User: The target is the copper resistance protein CopZ from Sphingomonadaceae, or possibly one domain of it, and the binder is a 69-residue minibinder.

Target: MIRTLNLVVAGLTLALLAGCQPPAQLLVEKAYVQLSPVKDSPSVLYFTVRGGPKDTVLRSISSPSILRLEMHETVEENGMSMMRPLASAPVPTRGKVEFEPGGKHVMVWGVDPGAQKKGSAEFVFSFSTGEKIVADAAIRAIKPGGEAAGGMAH

Starting binder: MKISEKTKEFFEKHPEMLQFLLQKFVENGDYDKALEEVLKKFPISEEEYEFFKEHKESTIEYLEELLKQ

Predicted structure:
């Protein structure tokens, strides 16, 4: 009887853990700006949105450290890769929406020199359901791998 | 050898692809391997693929020039 009670209690504990998932949270994570290596060319912001308890839509992005931002998506049209404006990005409940190279991305112009020196910039992500998510984006530059990593140039 | 005007014009229209190619060029130390990663990630037409083949040397010089900045 004591052994049977222990098995039942252990089973109930496992069932409670399996049925007690964390609440979905609307989140913006892994944000970074890839600085353009070309003068006067836009840099690119990438990030991931995790959907919360309700469907929503990412409507806009802003930053006090950025002069202009535009959401875009890379698509194939007329036999060529093209960037097209993206007015908004739907975010399903508990879903994942990635802004990543070769897909959805944000073109950014005028990254503040102070933010570049600091190595990060603050972004505000505004959603159709009223949420505003603040996330810091790391600012990344492409650094030479040094002379030994010059590769095929030899 | 000078960087061709066609190379500059191509990458002006493809800033994301240039940034990705440059990053992979630095990481791999090998243009052909970096280009393979671009082809996996970006939707590339046959015309664009032929560009990468025909303008390989000009593209490498462009990438190296960008790394000197």
């Amino acid at each position: 009887m004591i052994r049977t009670l222990n098995l039942v209690v252990a089973g109930l504990t496992l069932a409670l853990l399996a049925g007690c998932q964390p609440p979905a949270q609307l989140l913006v994570e892994k944000a970074y700006v890839q600085l353009s290596p070309v003068k006067d060319s836009p840099s690119v912001l990438y990030f991931t949105v995790r959907g919360g308890p309700k469907d929503t839509v990412l409507r806009s992005i802003s930053s006090p450290s950025i002069l202009r931002l535009e959401m875009h998506e890379t698509v194939e049209e007329n036999g060529m890769s093209m960037m097209r404006p993206l007015a908004s990005a739907p975010v399903p409940t508990r879903g994942k929406v990635e802004f990543e190279p070769g897909g959805k991305h944000v073109m950014v112009w005028g990254v503040d020199p102070g933010a570049q020196k600091k190595g990060s910039a603050e972004f505000v992500f505004s959603f159709s359901t009223g949420e505003k998510i603040v996330a810091d984006a790391a600012i990344r530059a492409i650094k030479p791998g040094g002379e030994a990593a010059g590769g095929m140039a030899h | 050898m000078k960087i061709s005007e066609k190379t500059k014009e191509f990458f002006e229209k493809h800033p994301e692809m240039l940034q990705f190619l440059l990053q992979k060029f630095v990481e791999n130390g090998d243009y052909d391997k970096a280009l393979e990663e671009v082809l996996k990630k970006f939707p590339i037409s046959e015309e664009e693929y032929e560009f990468f083949k025909e303008h390989k040397e000009s593209t490498i010089e462009y990438l190296e020039e960008l790394l000197k900045q």

Where do they meet?

Advisor: The target site spans strand residues such as Q34, V44, Y46, T74, S81 and H105, and loop residues such as P37, P101, I142 and P144. The binder faces it with helix 2, helix 4 and the loop preceding helix 4. All structures and binding outcomes here are computed, and none comes from measurement.

User: With the starting binder as the current lead, what does F to R at position 20 do?

Advisor: This mutant is expected to be a much weaker binder. The binder's F20, in helix 2, lies against target P101, and with arginine no reliable bound arrangement emerges. A flexible, charged chain is probably a poor substitute for an aromatic face against proline.

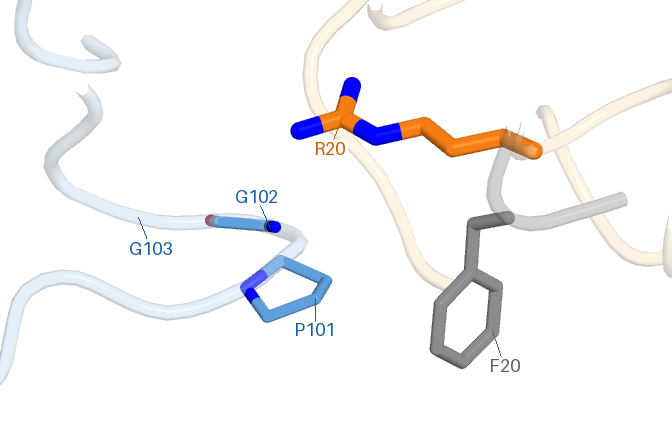
F to R at position 20 near target P101 and G102, with the old side chain gray, the new one orange and target residues blue. Here and below, any dashes link polar atoms that lie close in one sampled model; the text counts only contacts that most of the models share.

User: What about E to V at position 16 with Y to E at position 62?

Advisor: The pair comes out behind in the prediction. In helix 2, the binder's E16 hydrogen-bonds to target Y46, T74, H105 and the G102 backbone. Valine cannot do this and simply rests against M83 and H105. In helix 4, position 62 loses a faint contact with target V38. Either change could be responsible.

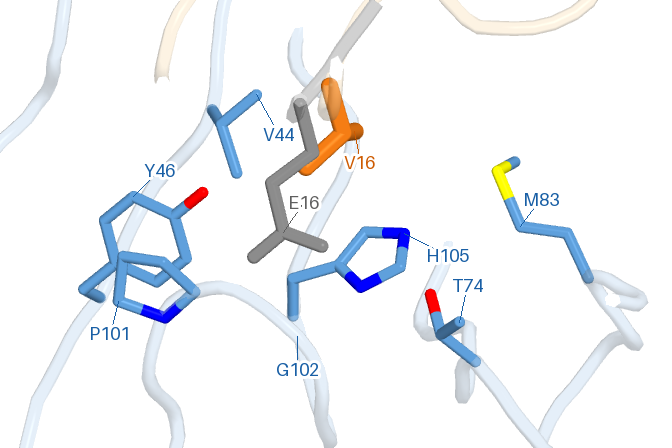
E to V at position 16, with target Y46, T74, M83 and H105.

User: And E to N at position 16 alone?

Advisor: It comes out about level in the prediction. The shorter asparagine keeps only the hydrogen bond to target T74, while the binder's H14 gains one to the target's S81 backbone, which may compensate. The current lead keeps E16.

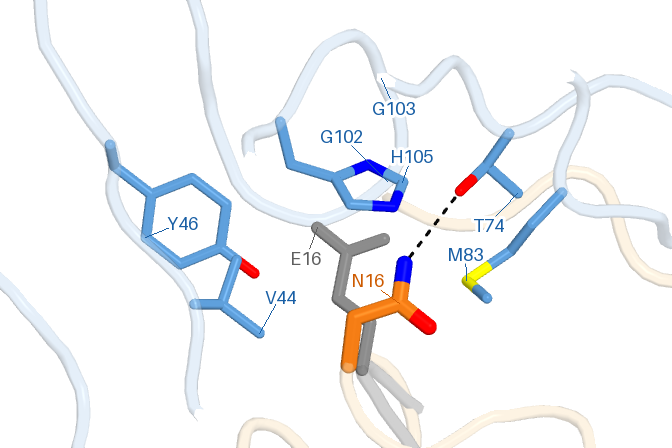
E to N at position 16, with target Y46, T74 and H105.

User: How does L to M at position 22 fare with E to D at position 64?

Advisor: The prediction puts it far behind. The binder's L22, in helix 2, nestles against target P37 and I142, whereas E64 in helix 4 makes no lasting contact. The mutant has no dependable placement on the target. Losing leucine's branched shape is a plausible cause, but the changes are not separated.

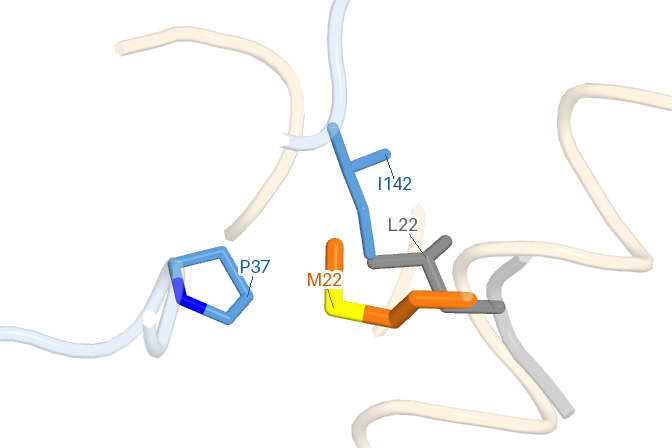
L to M at position 22, with target P37 and I142.

User: What happens with L to F at position 67?

Advisor: A weaker binder is expected. Both side chains lean on target P144 from helix 4, so the larger ring finds no new partner. The contacts do not explain the drop.

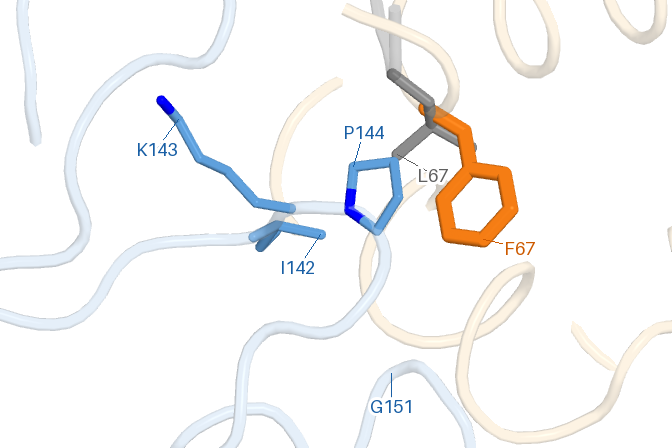
L to F at position 67, with target I142, K143 and P144.

User: And L to D at position 22?

Advisor: This comes out far behind in the prediction, without a convincing bound structure. Target P37 and I142 have nonpolar side chains, so aspartate would probably pay to shed water and find nothing to pair with its charge.

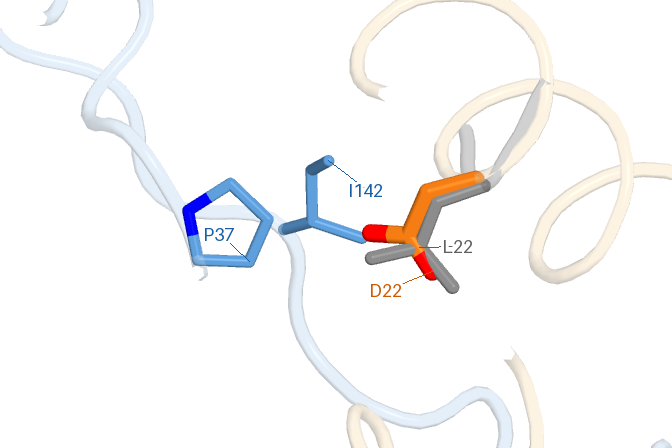
L to D at position 22, overlaid on the earlier design's pose, with target P37 and I142.

User: What about L to A at position 22 with P to S at position 43?

Advisor: That mutant is expected to be a weaker binder. Alanine hardly reaches target P37 and I142. In the binder's loop, serine keeps the backbone hydrogen bond to target S81 but loses proline's contact with T74 and V75. The salt bridge from binder K41 to target E100 also goes. Both changes remove nonpolar surface, and either may matter.

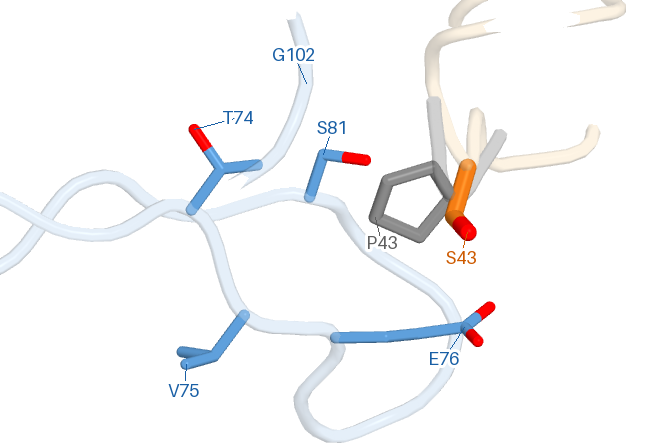
P to S at position 43, with target T74, V75 and S81.

User: What does F to Q at position 25 do?

Advisor: It falls behind in the prediction. Neither residue at this helix 2 position touches the target consistently, so contacts give no explanation. A hydrophobic side chain here may support the binder's own fold.

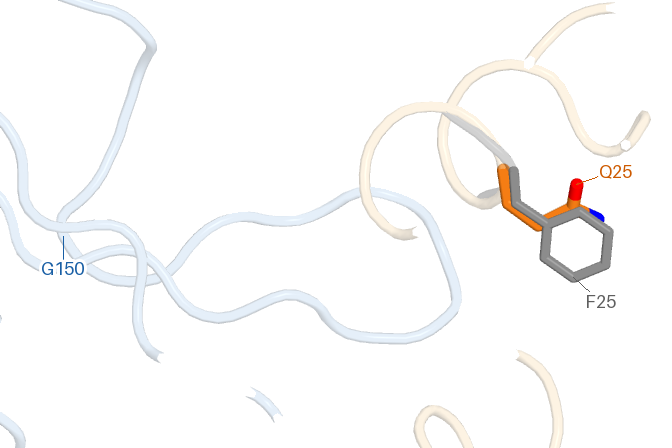
F to Q at position 25, near target G150.

User: And Q to L at position 19?

Advisor: This mutant is expected to be a stronger binder, and it becomes the current lead. In helix 2, the binder's Q19 touches target Q34, S36 and P37 and hydrogen-bonds to the P42 backbone. Leucine gives up that bond and P37, keeps Q34 and S36, and reaches target L35 and V44. Covering this patch with a compact nonpolar group seems worth more than the hydrogen bond.

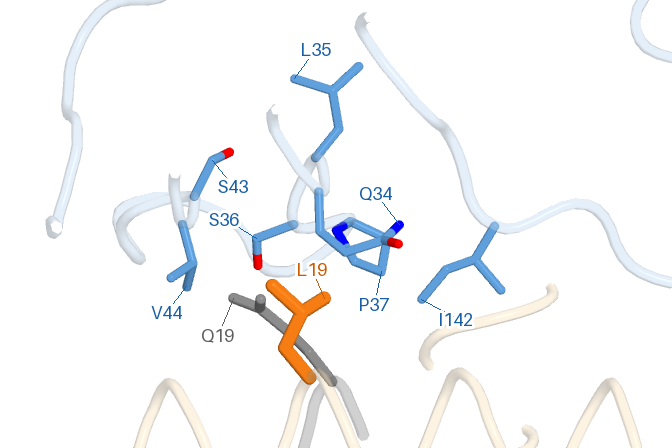
Q to L at position 19, with target Q34, L35, S36 and V44.

User: From there, what about E to N at position 16 with L to F at position 19?

Advisor: Together they come out far behind in the prediction. Asparagine again keeps only the hydrogen bond to target T74. Phenylalanine trades target L35 for P37 and S43, while binder V26 leaves target I142 and binder P43 loses its bond to target S81. Since N16 is tolerated in the starting binder, the bulky ring may be displacing the binder, though it is not tested alone.

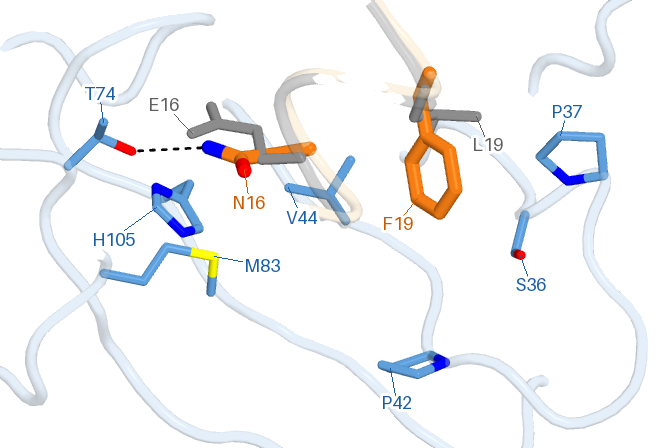
L to F at position 19 and E to N at position 16, with target S36, P37, V44, T74 and H105.

User: How about P to D at position 15 with F to M at position 42?

Advisor: A much weaker binder is expected. The binder's P15, in helix 2, sits against target P42, M83 and M107, a nonpolar patch that aspartate only grazes. In the loop, methionine keeps F42's contact with target G102 but loses P101. New contacts from binder Q23 and V26 evidently do not compensate, and neither change can be singled out.

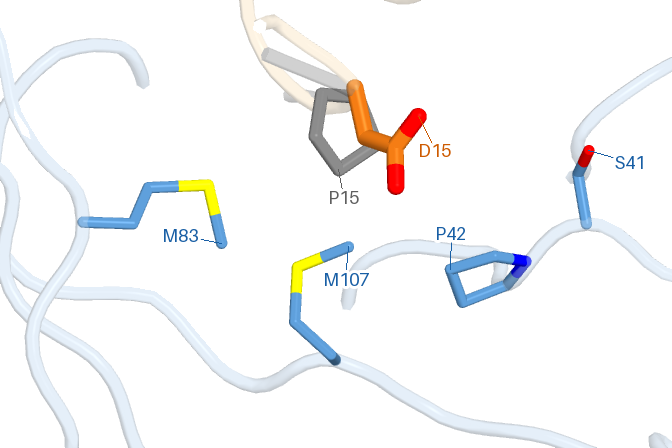
P to D at position 15, with target P42, M83 and M107.

User: And L to V at position 35 of the binder?

Advisor: The prediction is essentially unchanged, and the current lead stays. This helix 3 position has no regular target contact with either side chain.

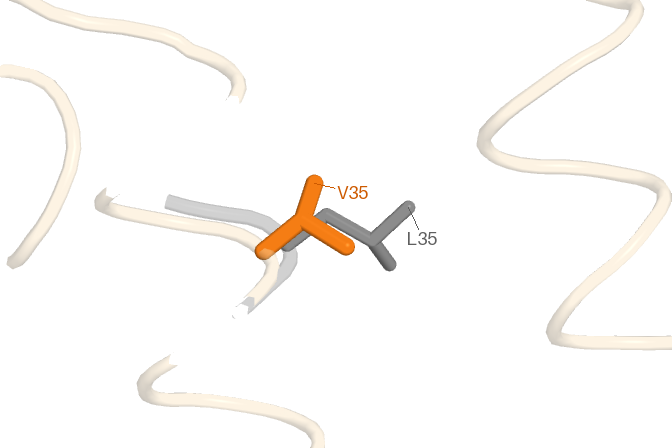
L to V at binder position 35, with no target residue close enough to show.

User: What about M to I at position 17 with F to Y at position 25?

Advisor: The pair comes out ahead in the prediction, and both changes pass into the current lead. The binder's M17 only brushes target S81, and neither new helix 2 residue holds a target contact. Binder L66 does gain contact with target P37. The benefit may come indirectly through how the helices sit, and cannot be assigned to either change.

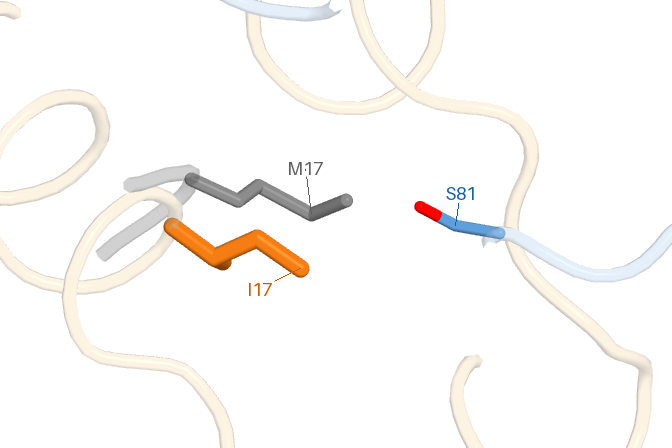
M to I at position 17, near target S81.

User: Next, I to L at position 44 with K to N at position 68?

Advisor: This is expected to bind about as well as the current lead, which stays. Leucine in the binder's loop just skims target S81, and position 68 in helix 4 has no persistent contact before or after.

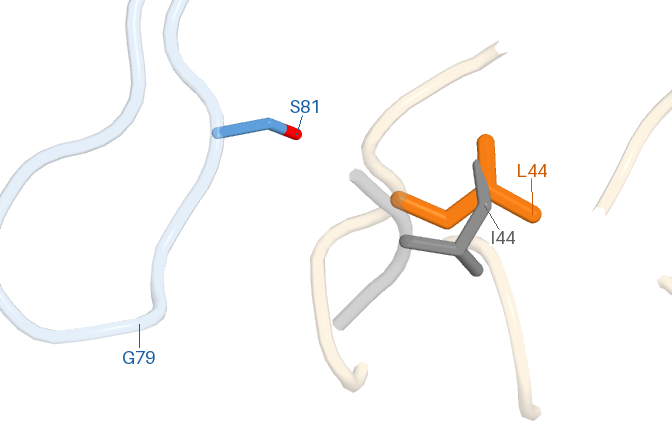
I to L at position 44, with target G79 and S81.

User: And F to E at position 20 with G to P at position 29?

Advisor: They land far behind in the prediction. Glutamate still meets target P101, but the binder's E16 loses its hydrogen bonds to target Y46, G102 and H105. Charge at position 20 may again be unsuitable. Alternatively, proline could strain the binder's loop at position 29, which has no stable target contact.

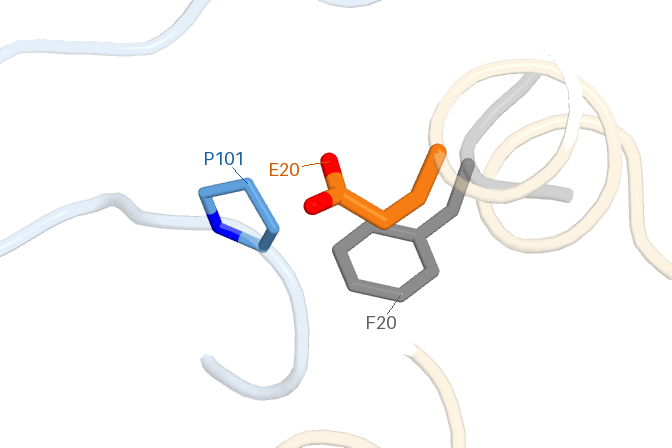
F to E at position 20, with target P101.

User: What does Y to I at position 25 do?

Advisor: It comes out roughly even in the prediction, so Y25 stays. Neither residue engages the target, and hydrophobic bulk may be enough here. The binder's E16 loses its bonds to target Y46, G102 and H105 but meets M83, while binder H14 gains contacts with target S81 and M82. That hydrogen-bond network therefore looks replaceable.

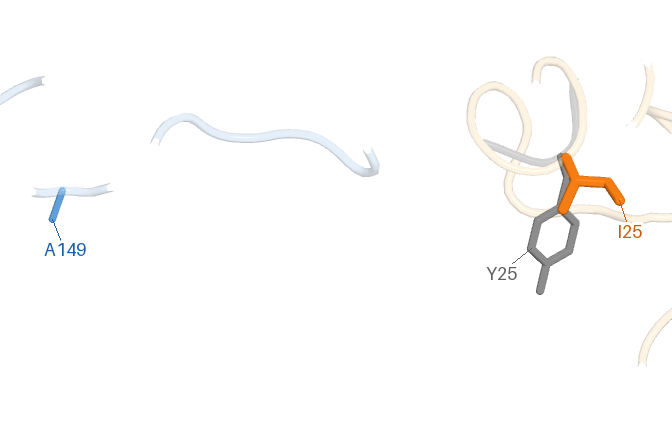
Y to I at position 25, near target A149.

User: And K to Q at position 13?

Advisor: No real difference is expected, and the current lead keeps K13. This helix 1 lysine makes only glancing contact with target M83, so glutamine gives up little by losing it.

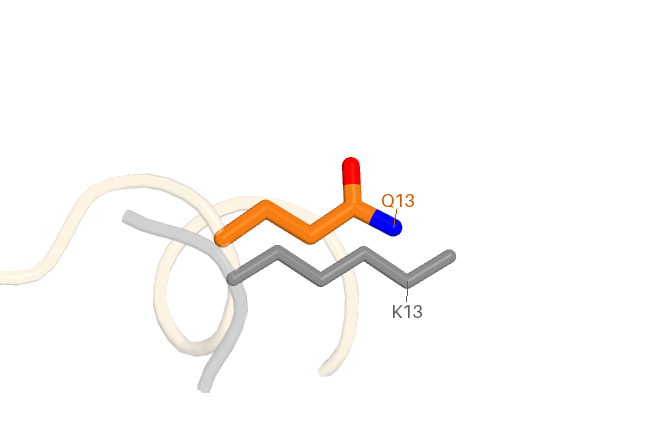
K to Q at position 13, with no target residue close enough to show.

User: What about L to Y at position 22 with Q to T at position 69?

Advisor: The mutant is expected to be a weaker binder. Tyrosine still touches target P37 and I142, and the binder's terminal residue remains at the fringe of P37. Binder E16 meets target M83 but loses its bonds to Y46, G102 and H105. The larger ring may shift helix 2, although its effect is not isolated.

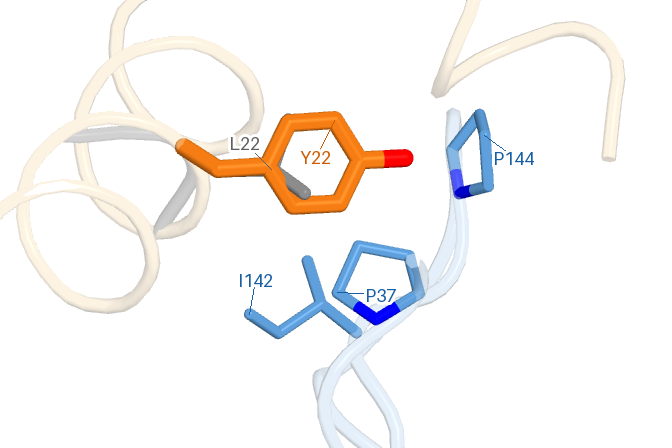
L to Y at position 22, with target P37, I142 and P144.

User: And F to Y at position 20?

Advisor: The prediction puts it level with the current lead, which keeps F20. Tyrosine preserves the aromatic face against target P101, and its hydroxyl brings no apparent gain.

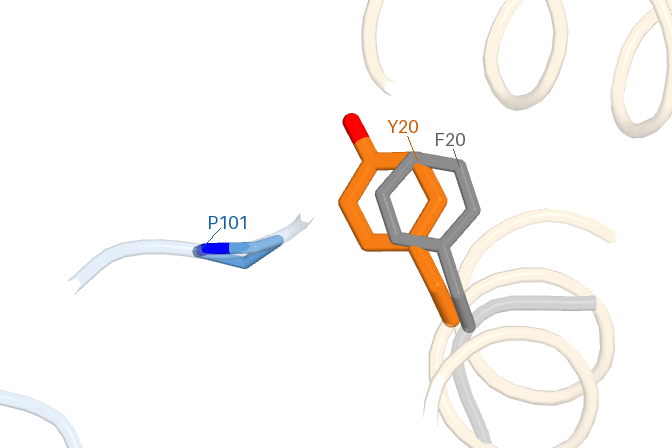
F to Y at position 20, with target P101.

User: Which design is best overall, and what does this target want?

Advisor: The best carries Q to L at position 19, M to I at position 17 and F to Y at position 25. It is expected to be a much stronger binder than the start, with a confidently modelled interface.

Final binder: MKISEKTKEFFEKHPEILLFLLQKYVENGDYDKALEEVLKKFPISEEEYEFFKEHKESTIEYLEELLKQ

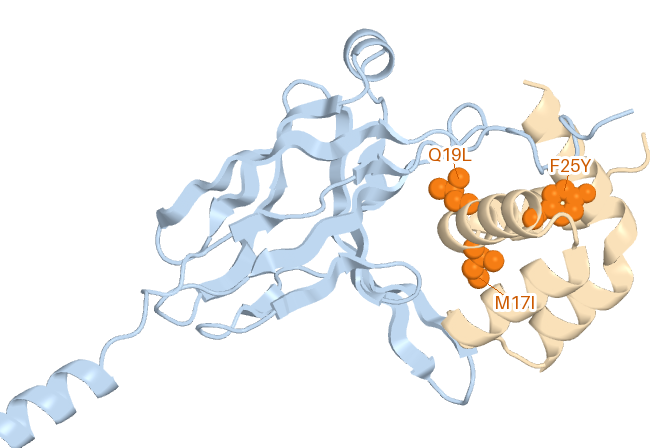
The final complex, with the target pale blue, the binder pale orange and side chains that differ from the start as orange spheres.

The predictions favor a largely nonpolar face on binder helix 2. That means leucine at 19 against target Q34, S36 and V44, an aromatic ring at 20 against P101, and leucine at 22 against P37 and I142. Binder P15 covers target P42, M83 and M107. At 16, a polar side chain that reaches target T74 is favored, though glutamate's full network appears dispensable.

Around this face, binder V26 meets target I142, F42 meets P101 and G102, P43 meets T74 and E76, L66 meets P37 and V38, and L67 meets P144. Away from the interface, position 25 does best with hydrophobic bulk.

The predictions argue against arginine at 20, aspartate at 22, glutamine at 25 and phenylalanine at 67. On the less certain evidence of paired changes, they also disfavor aspartate at 15, valine at 16, phenylalanine at 19, glutamate at 20, and methionine, alanine or tyrosine at 22.